The starting design is a 70-residue minibinder that rests two helices and a C-terminal tail against its target, an AMIN domain-containing protein from Kiritimatiellota.

Target sequence: MKYLKTVISLLIAGSAFAEDPKITCEPHELRGLPGEPLQVRVTVETDRVAPIQLRIPAVSNLVLHTVEKIPVRRTEKGHYVQQRIIIWQGIESGQTSITNLSVVFQTLEKPDPKTPTPAKEKGALTLPVPGIEITIDGVKPAEPPKTAEEEK

Starting binder: MEEFKSDEELQEEMEEALEEYKRIKAILIRLAESGKDKKEYKRLYKEHQRILKRLREISKELIKRGFKAK

Structure prediction before any mutation:
Amino acid sequence: MKYLKTVISLLIAGSAFAEDPKITCEPHELRGLPGEPLQVRVTVETDRVAPIQLRIPAVSNLVLHTVEKIPVRRTEKGHYVQQRIIIWQGIESGQTSITNLSVVFQTLEKPDPKTPTPAKEKGALTLPVPGIEITIDGVKPAEPPKTAEEEK
Amino acid sequence: MEEFKSDEELQEEMEEALEEYKRIKAILIRLAESGKDKKEYKRLYKEHQRILKRLREISKELIKRGFKAK
């Protein structure tokens, strides 16, 4: 008797990305005033189209202001690039490290050719975004103060 | 308009807004934990958002004047 179950398992494993997704974050380090909107761009490059979601952690000193989605684009090499722009406001002075920001991919799981198919794994692939350092610091005086004439 | 306020006035306004933000946030947390007084929670949440917007405005003006984080 031949057992097809082993072959099916290998096919499911082989249907993921052929190359590991490339995830970058720009900038890695931000410094800002209390209340200043701070922007980070997360870039995800894949060898096939895949929906993504950001898993953005709640951080006590940061208020998430907005997340902007940049539509997917195809690169010259036939890869796909998606971007997200995250804007936070930092409130209290201090340094915050964001190390648990991640990208969740909706995996393309091929159904088992046999029926009944077991419930599909919640087959999200989750990959980390490189860590981000945010420093909120007190205001220091501008370089030589402006005079009243310069304000006009 | 912010552009007519002194640097010191803007910084003072920022510090006042930061203190008010902390006070309101503490109240919002208490109200959320109790589950009571949803109307007051909504009112304070709107005020909280207004303060966050004010902080964005002040920080933008200070940056325009050349201020930086230490």

All structures and effects on binding described here are computational predictions, not measurements.

From the binder's first helix, Met14, Leu18 and Tyr21 cover the target's nonpolar Val139, Pro34 and Ile91. From the second, Leu52 and Arg56 meet the target strands around Gln89, while Ser59 and Ile63 lie against the target loop bearing Leu33 and Glu36. The tail, Phe67 to Lys70, forms backbone hydrogen bonds with target Gly138 and Lys140. Each variant mutates the parent sequence, the best binder so far.

## Variant 1: positions 68 and 69

Lys68Phe with Ala69Ile is predicted to weaken binding greatly. In the parent's tail, Lys68 pairs its backbone with target Lys140, and Ala69 fits against target Arg31 and Gly32. Bulkier hydrophobic groups may disturb this fit, but the variant cannot be placed reliably.

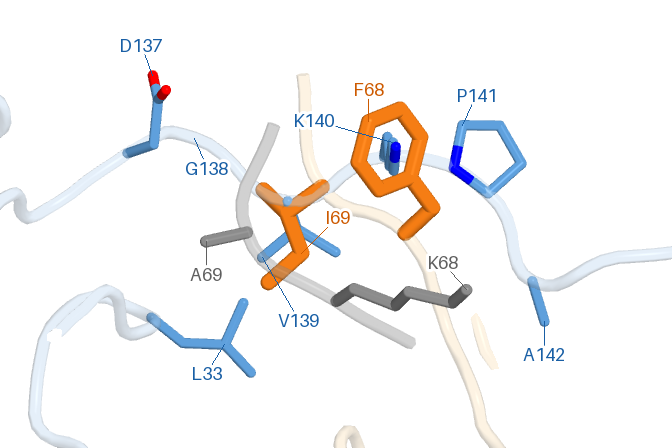
Lys68Phe and Ala69Ile overlaid on the parent pose near target Leu33 and Lys140, with old side chains gray, new ones orange and target residues blue. Each close-up shows one of several predicted models, with close polar atoms joined by dashes; some don't hold up in repeat predictions, and the text doesn't count them.

## Variant 2: positions 18, 22, 25 and 69

The combination of Leu18Asn, Lys22Pro, Lys25Leu and Ala69Leu underperforms in silico. The binder sits differently: residue 18 leaves target Pro34 and Ile91 to hydrogen-bond with Gln89, and residue 25 trades its bond to target Ser60 for contact with Pro34 and Pro141. Pro22 and Leu69 only graze the target. Losing a hydrophobic anchor and putting proline in a helix could both contribute.

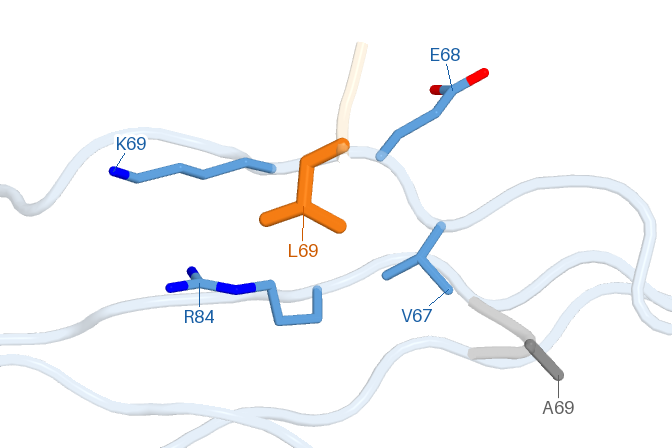
Ala69Leu near target Val67, Glu68 and Arg84, with the parent overlaid on the new pose.

## Variant 3: positions 18, 56, 59 and 62

Together, Leu18Ala, Arg56Lys, Ser59Asp and Leu62Val sharply weaken predicted binding. No dependable pose emerges. Alanine would cover less of target Pro34 and Ile91, and aspartate would bring negative charge close to target Glu36, though neither effect is isolated.

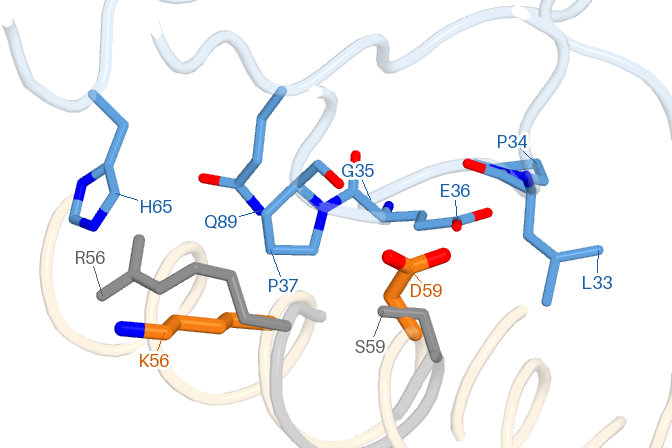
Ser59Asp and Arg56Lys overlaid on the parent pose near target Glu36, Pro37 and Gln89.

## Variant 4: positions 14, 18, 59 and 69

A variant with Met14Phe, Leu18Lys, Ser59His and Ala69Ile underperforms badly in silico. Its placement is uncertain. Plausible liabilities include a charge facing target Pro34 and Ile91, and a ring where a small serine met target Leu33 and Glu36.

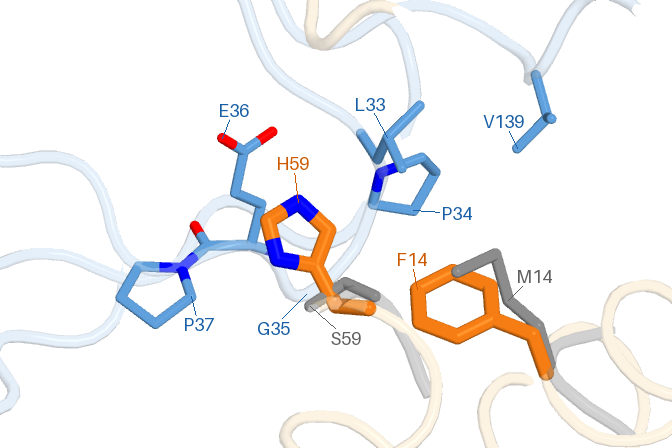
Ser59His and Met14Phe overlaid on the parent pose near target Leu33, Glu36 and Val139.

## Variant 5: positions 14, 21, 25 and 52

Met14Ile, Tyr21Phe, Lys25Ser and Leu52Phe are predicted to weaken binding severely. Without a trustworthy pose, explanations are tentative: phenylalanine may crowd leucine's site among target Val63, Gln89 and Ile91, and serine may be too short to reach the backbone of target Ser60.

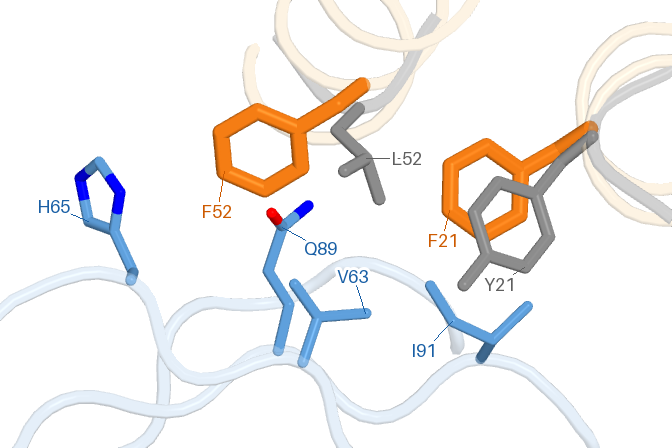
Leu52Phe and Tyr21Phe overlaid on the parent pose near target Val63, Gln89 and Ile91.

## Variant 6: positions 18 and 69

Pairing Leu18Met with Ala69Leu greatly weakens predicted binding. Both positions stay nonpolar, yet the binder finds no convincing position. This suggests that shape matters at target Pro34 and Ile91, at target Arg31 and Gly32, or at both sites.

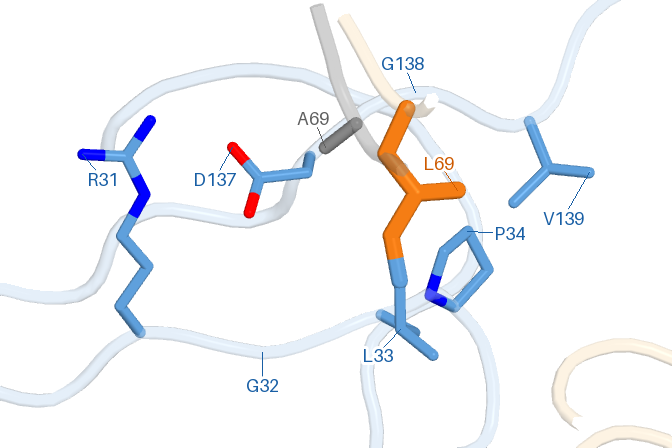
Ala69Leu with target Arg31, Gly32 and Leu33.

## Variant 7: positions 55, 56, 67 and 70

With Leu55Asn, Arg56Ile, Phe67Val and Lys70Arg, the binder underperforms by a wide margin in silico. The new contacts are unresolved. Isoleucine cannot reproduce arginine's side-chain hydrogen bond to target Gln89, and valine would offer target Val139 and Pro141 less surface than phenylalanine.

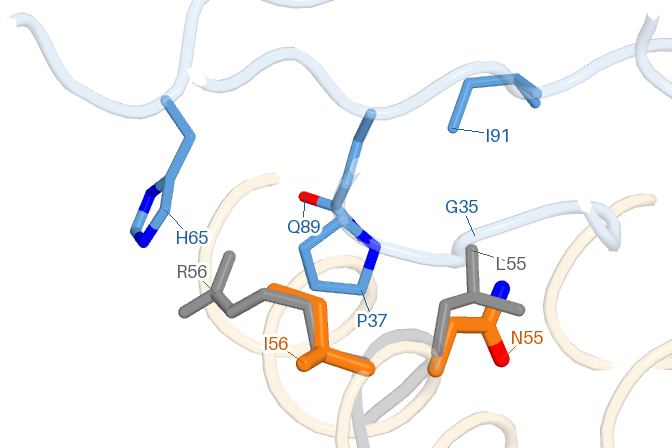
Arg56Ile and Leu55Asn overlaid on the parent pose near target Pro37, Gln89 and Ile91.

## Variant 8: positions 21 and 70

Tyr21Asn plus Lys70Met is predicted to weaken binding. Asn21 hardly reaches target Ile91, which the tyrosine covered. Met70 keeps the backbone bond to target Gly138 but loses contact with Asp137, whose charge probably suits lysine better. The binder shifts, gaining a salt bridge from Lys22 to target Glu92 but losing Leu52's backbone bond to target Gln89.

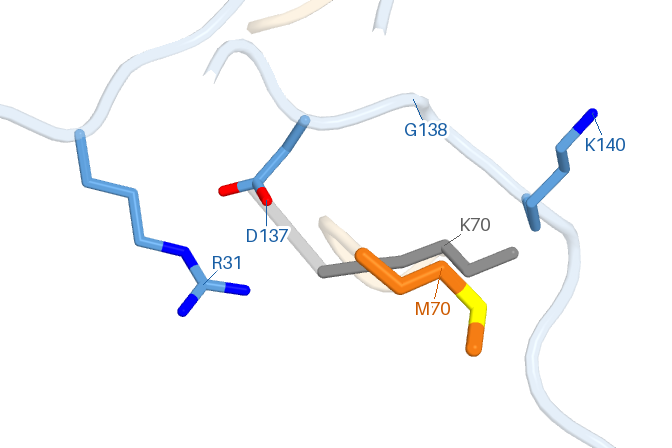
Lys70Met with target Asp137, Gly138 and Lys140.

## Variant 9: positions 22, 52, 67 and 68

Predicted binding is far weaker with Lys22Glu, Leu52Gln, Phe67Trp and Lys68Tyr. No reliable complex is obtained. Glutamate might repel target Glu92, while glutamine would put a polar group against target Val63 and Ile91.

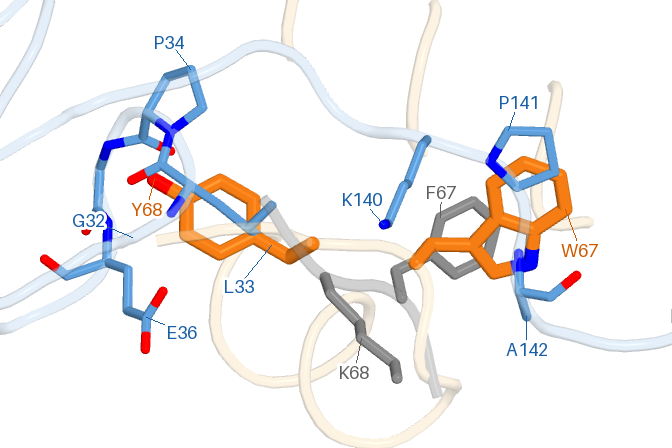
Lys68Tyr and Phe67Trp overlaid on the parent pose near target Leu33, Lys140 and Pro141.

## Variant 10: positions 22, 55, 56 and 65

The set Lys22Ile, Leu55Ala, Arg56Ala and Arg65Asn underperforms heavily in silico, and its pose is undetermined. The parent's Leu55 and Arg65 only brush the target, whereas Arg56 engages target Pro37, His65 and Gln89. Its truncation is therefore a plausible, unproven cause.

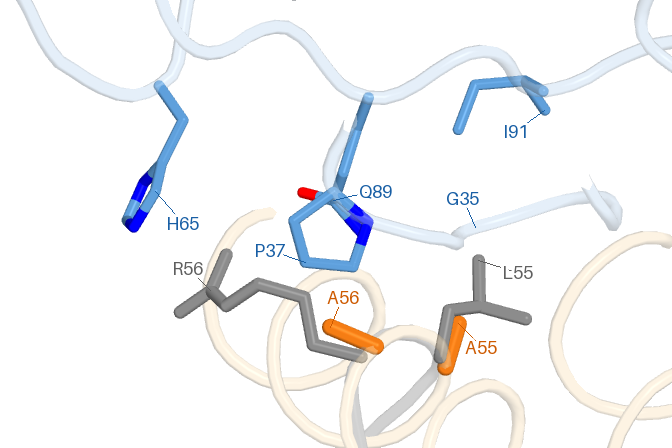
Arg56Ala and Leu55Ala overlaid on the parent pose near target Pro37, His65 and Gln89.

## Variant 11: positions 20, 25, 56 and 68

Glu20Phe, Lys25Arg, Arg56Lys and Lys68Phe are expected to weaken binding greatly. There is no credible pose to explain why. Lys56 preserves the charge but lacks arginine's flat guanidinium group, which may matter beside target His65 and Gln89.

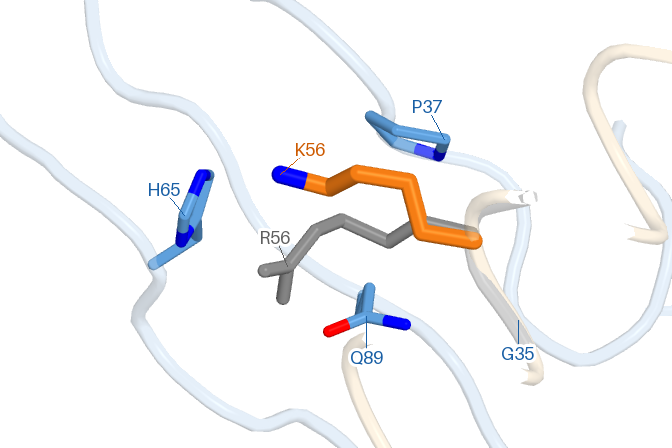
Arg56Lys overlaid on the parent pose near target Pro37, His65 and Gln89.

## Variant 12: position 18

Leu18Ile outperforms the starting design in silico and becomes the parent sequence. Isoleucine contacts target Pro34 and Ile91 just as leucine did, and binder Leu55 now also settles against Ile91. Moving the side-chain branch nearer the backbone appears to let both helices fit this hydrophobic patch more closely.

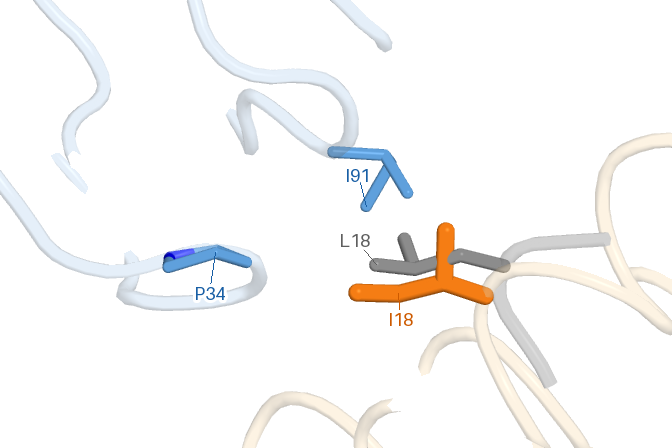
Leu18Ile with target Pro34 and Ile91.

## Variant 13: position 56

Arg56Tyr is predicted to weaken binding sharply. Tyrosine retains contact with target Pro37 but gives up His65 and Gln89. Hydrogen bonds from binder Leu52 to target Gln89 and from binder Ser59 to target Gly35 also disappear, suggesting that residue 56 helps seat its neighbours.

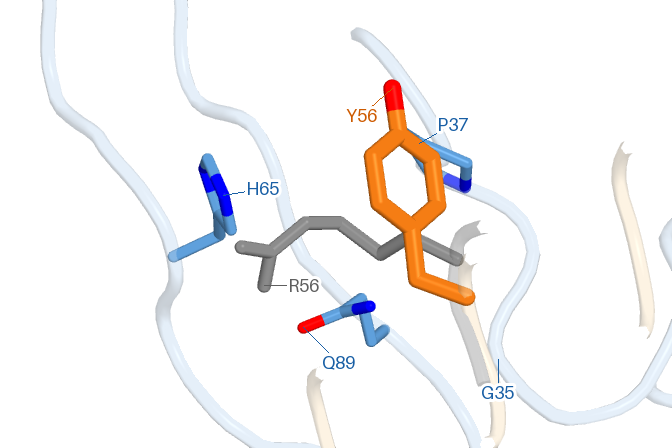
Arg56Tyr with target Pro37, His65 and Gln89.

## Variant 14: positions 48, 56, 63 and 69

His48Arg, Arg56Trp, Ile63Lys and Ala69Pro together strengthen predicted binding, and all are carried forward. Trp56 loses arginine's hydrogen bond but spans target Pro37, His65, Gln89 and now Ile87; its double ring may fill a surface that tyrosine could not. Lys63 adds a salt bridge to target Glu36, Pro69 extends its contacts to target Leu33 and may stiffen the tail, and Arg48 skims target Val63. Binder Tyr21 loses contact with target Val63, and Ser59 its bond to target Gly35. No single mutation can take the credit.

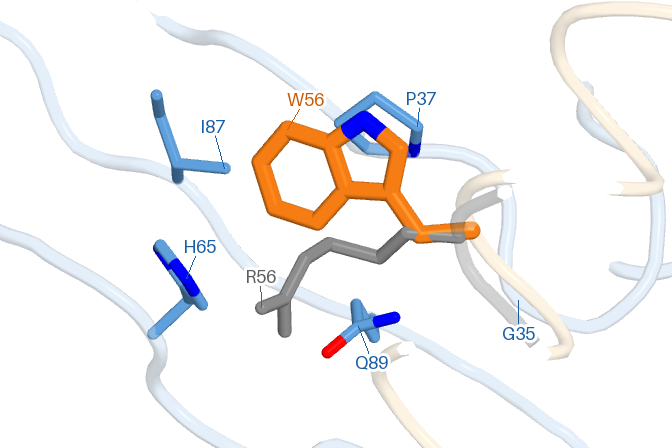
Arg56Trp with target Pro37, His65, Ile87 and Gln89.

## Variant 15: positions 14 and 63

Met14Tyr with the reversion Lys63Ile outperforms the parent sequence in silico and replaces it. Tyr14 keeps methionine's contacts with target Pro34 and Val139 and adds a hydrogen bond to the Pro34 backbone. Ile63 still lies against target Leu33 and Glu36, without the salt bridge. That bridge thus seems dispensable, although either mutation could supply the gain.

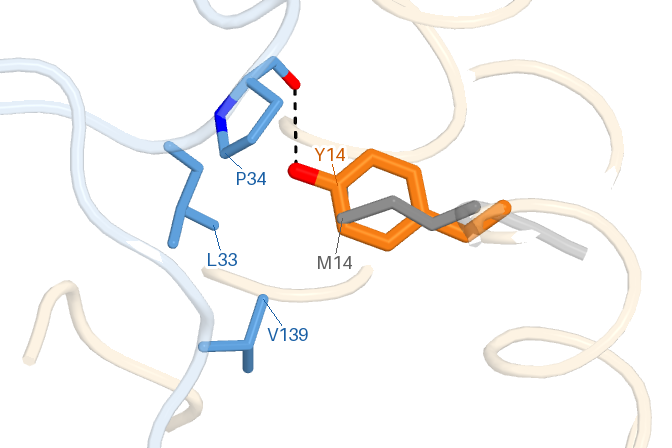
Met14Tyr with target Leu33, Pro34 and Val139.

## Variant 16: position 59

Ser59Leu greatly weakens predicted binding. Leucine still touches target Leu33 and Glu36 but cannot make serine's hydrogen bond to the Glu36 backbone. The binder shifts, pulling Trp56 off target His65 and Ile87 and breaking Leu52's bond to target Gln89. Added bulk and the missing hydroxyl probably both contribute.

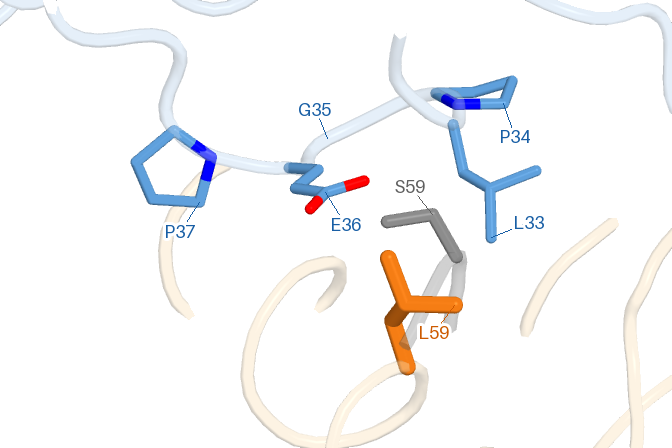
Ser59Leu with target Leu33, Gly35 and Glu36.

## What the target wants

The best design is variant 15, which far outperforms the start in silico and has a confidently predicted interface. It carries Met14Tyr, Leu18Ile, His48Arg, Arg56Trp and Ala69Pro.

Final binder: MEEFKSDEELQEEYEEAIEEYKRIKAILIRLAESGKDKKEYKRLYKERQRILKRLWEISKELIKRGFKPK

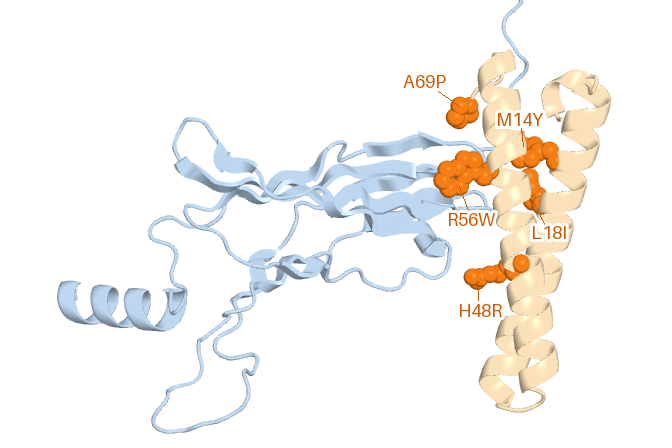
The final complex, with the target pale blue, the binder pale orange and side chains that differ from the start as orange spheres.

The predictions favor hydrophobic cover for target Pro34, Val63 and Ile91, supplied by binder Ile18, Tyr21, Leu52 and Leu55. They also favor a side chain at 56 that reaches from target Pro37 to His65 and Gln89, as tryptophan does, and a small hydrogen-bonding residue at 59. Binder Tyr14 and Lys25 bond to the target's backbone, with Lys25 also pairing with target Glu92. In the tail, the favored arrangement has aromatic Phe67, compact Pro69, and Lys68 and Lys70 bonded backbone to backbone with target Lys140 and Gly138.

The clearest predicted liabilities are tyrosine at 56 and leucine at 59. Polar replacements at 18, 21 or 52 and bulky hydrophobic residues at 68 or 69 also look unfavorable, though they appear only alongside other mutations. Among the retained changes, only Leu18Ile is shown to improve the prediction on its own.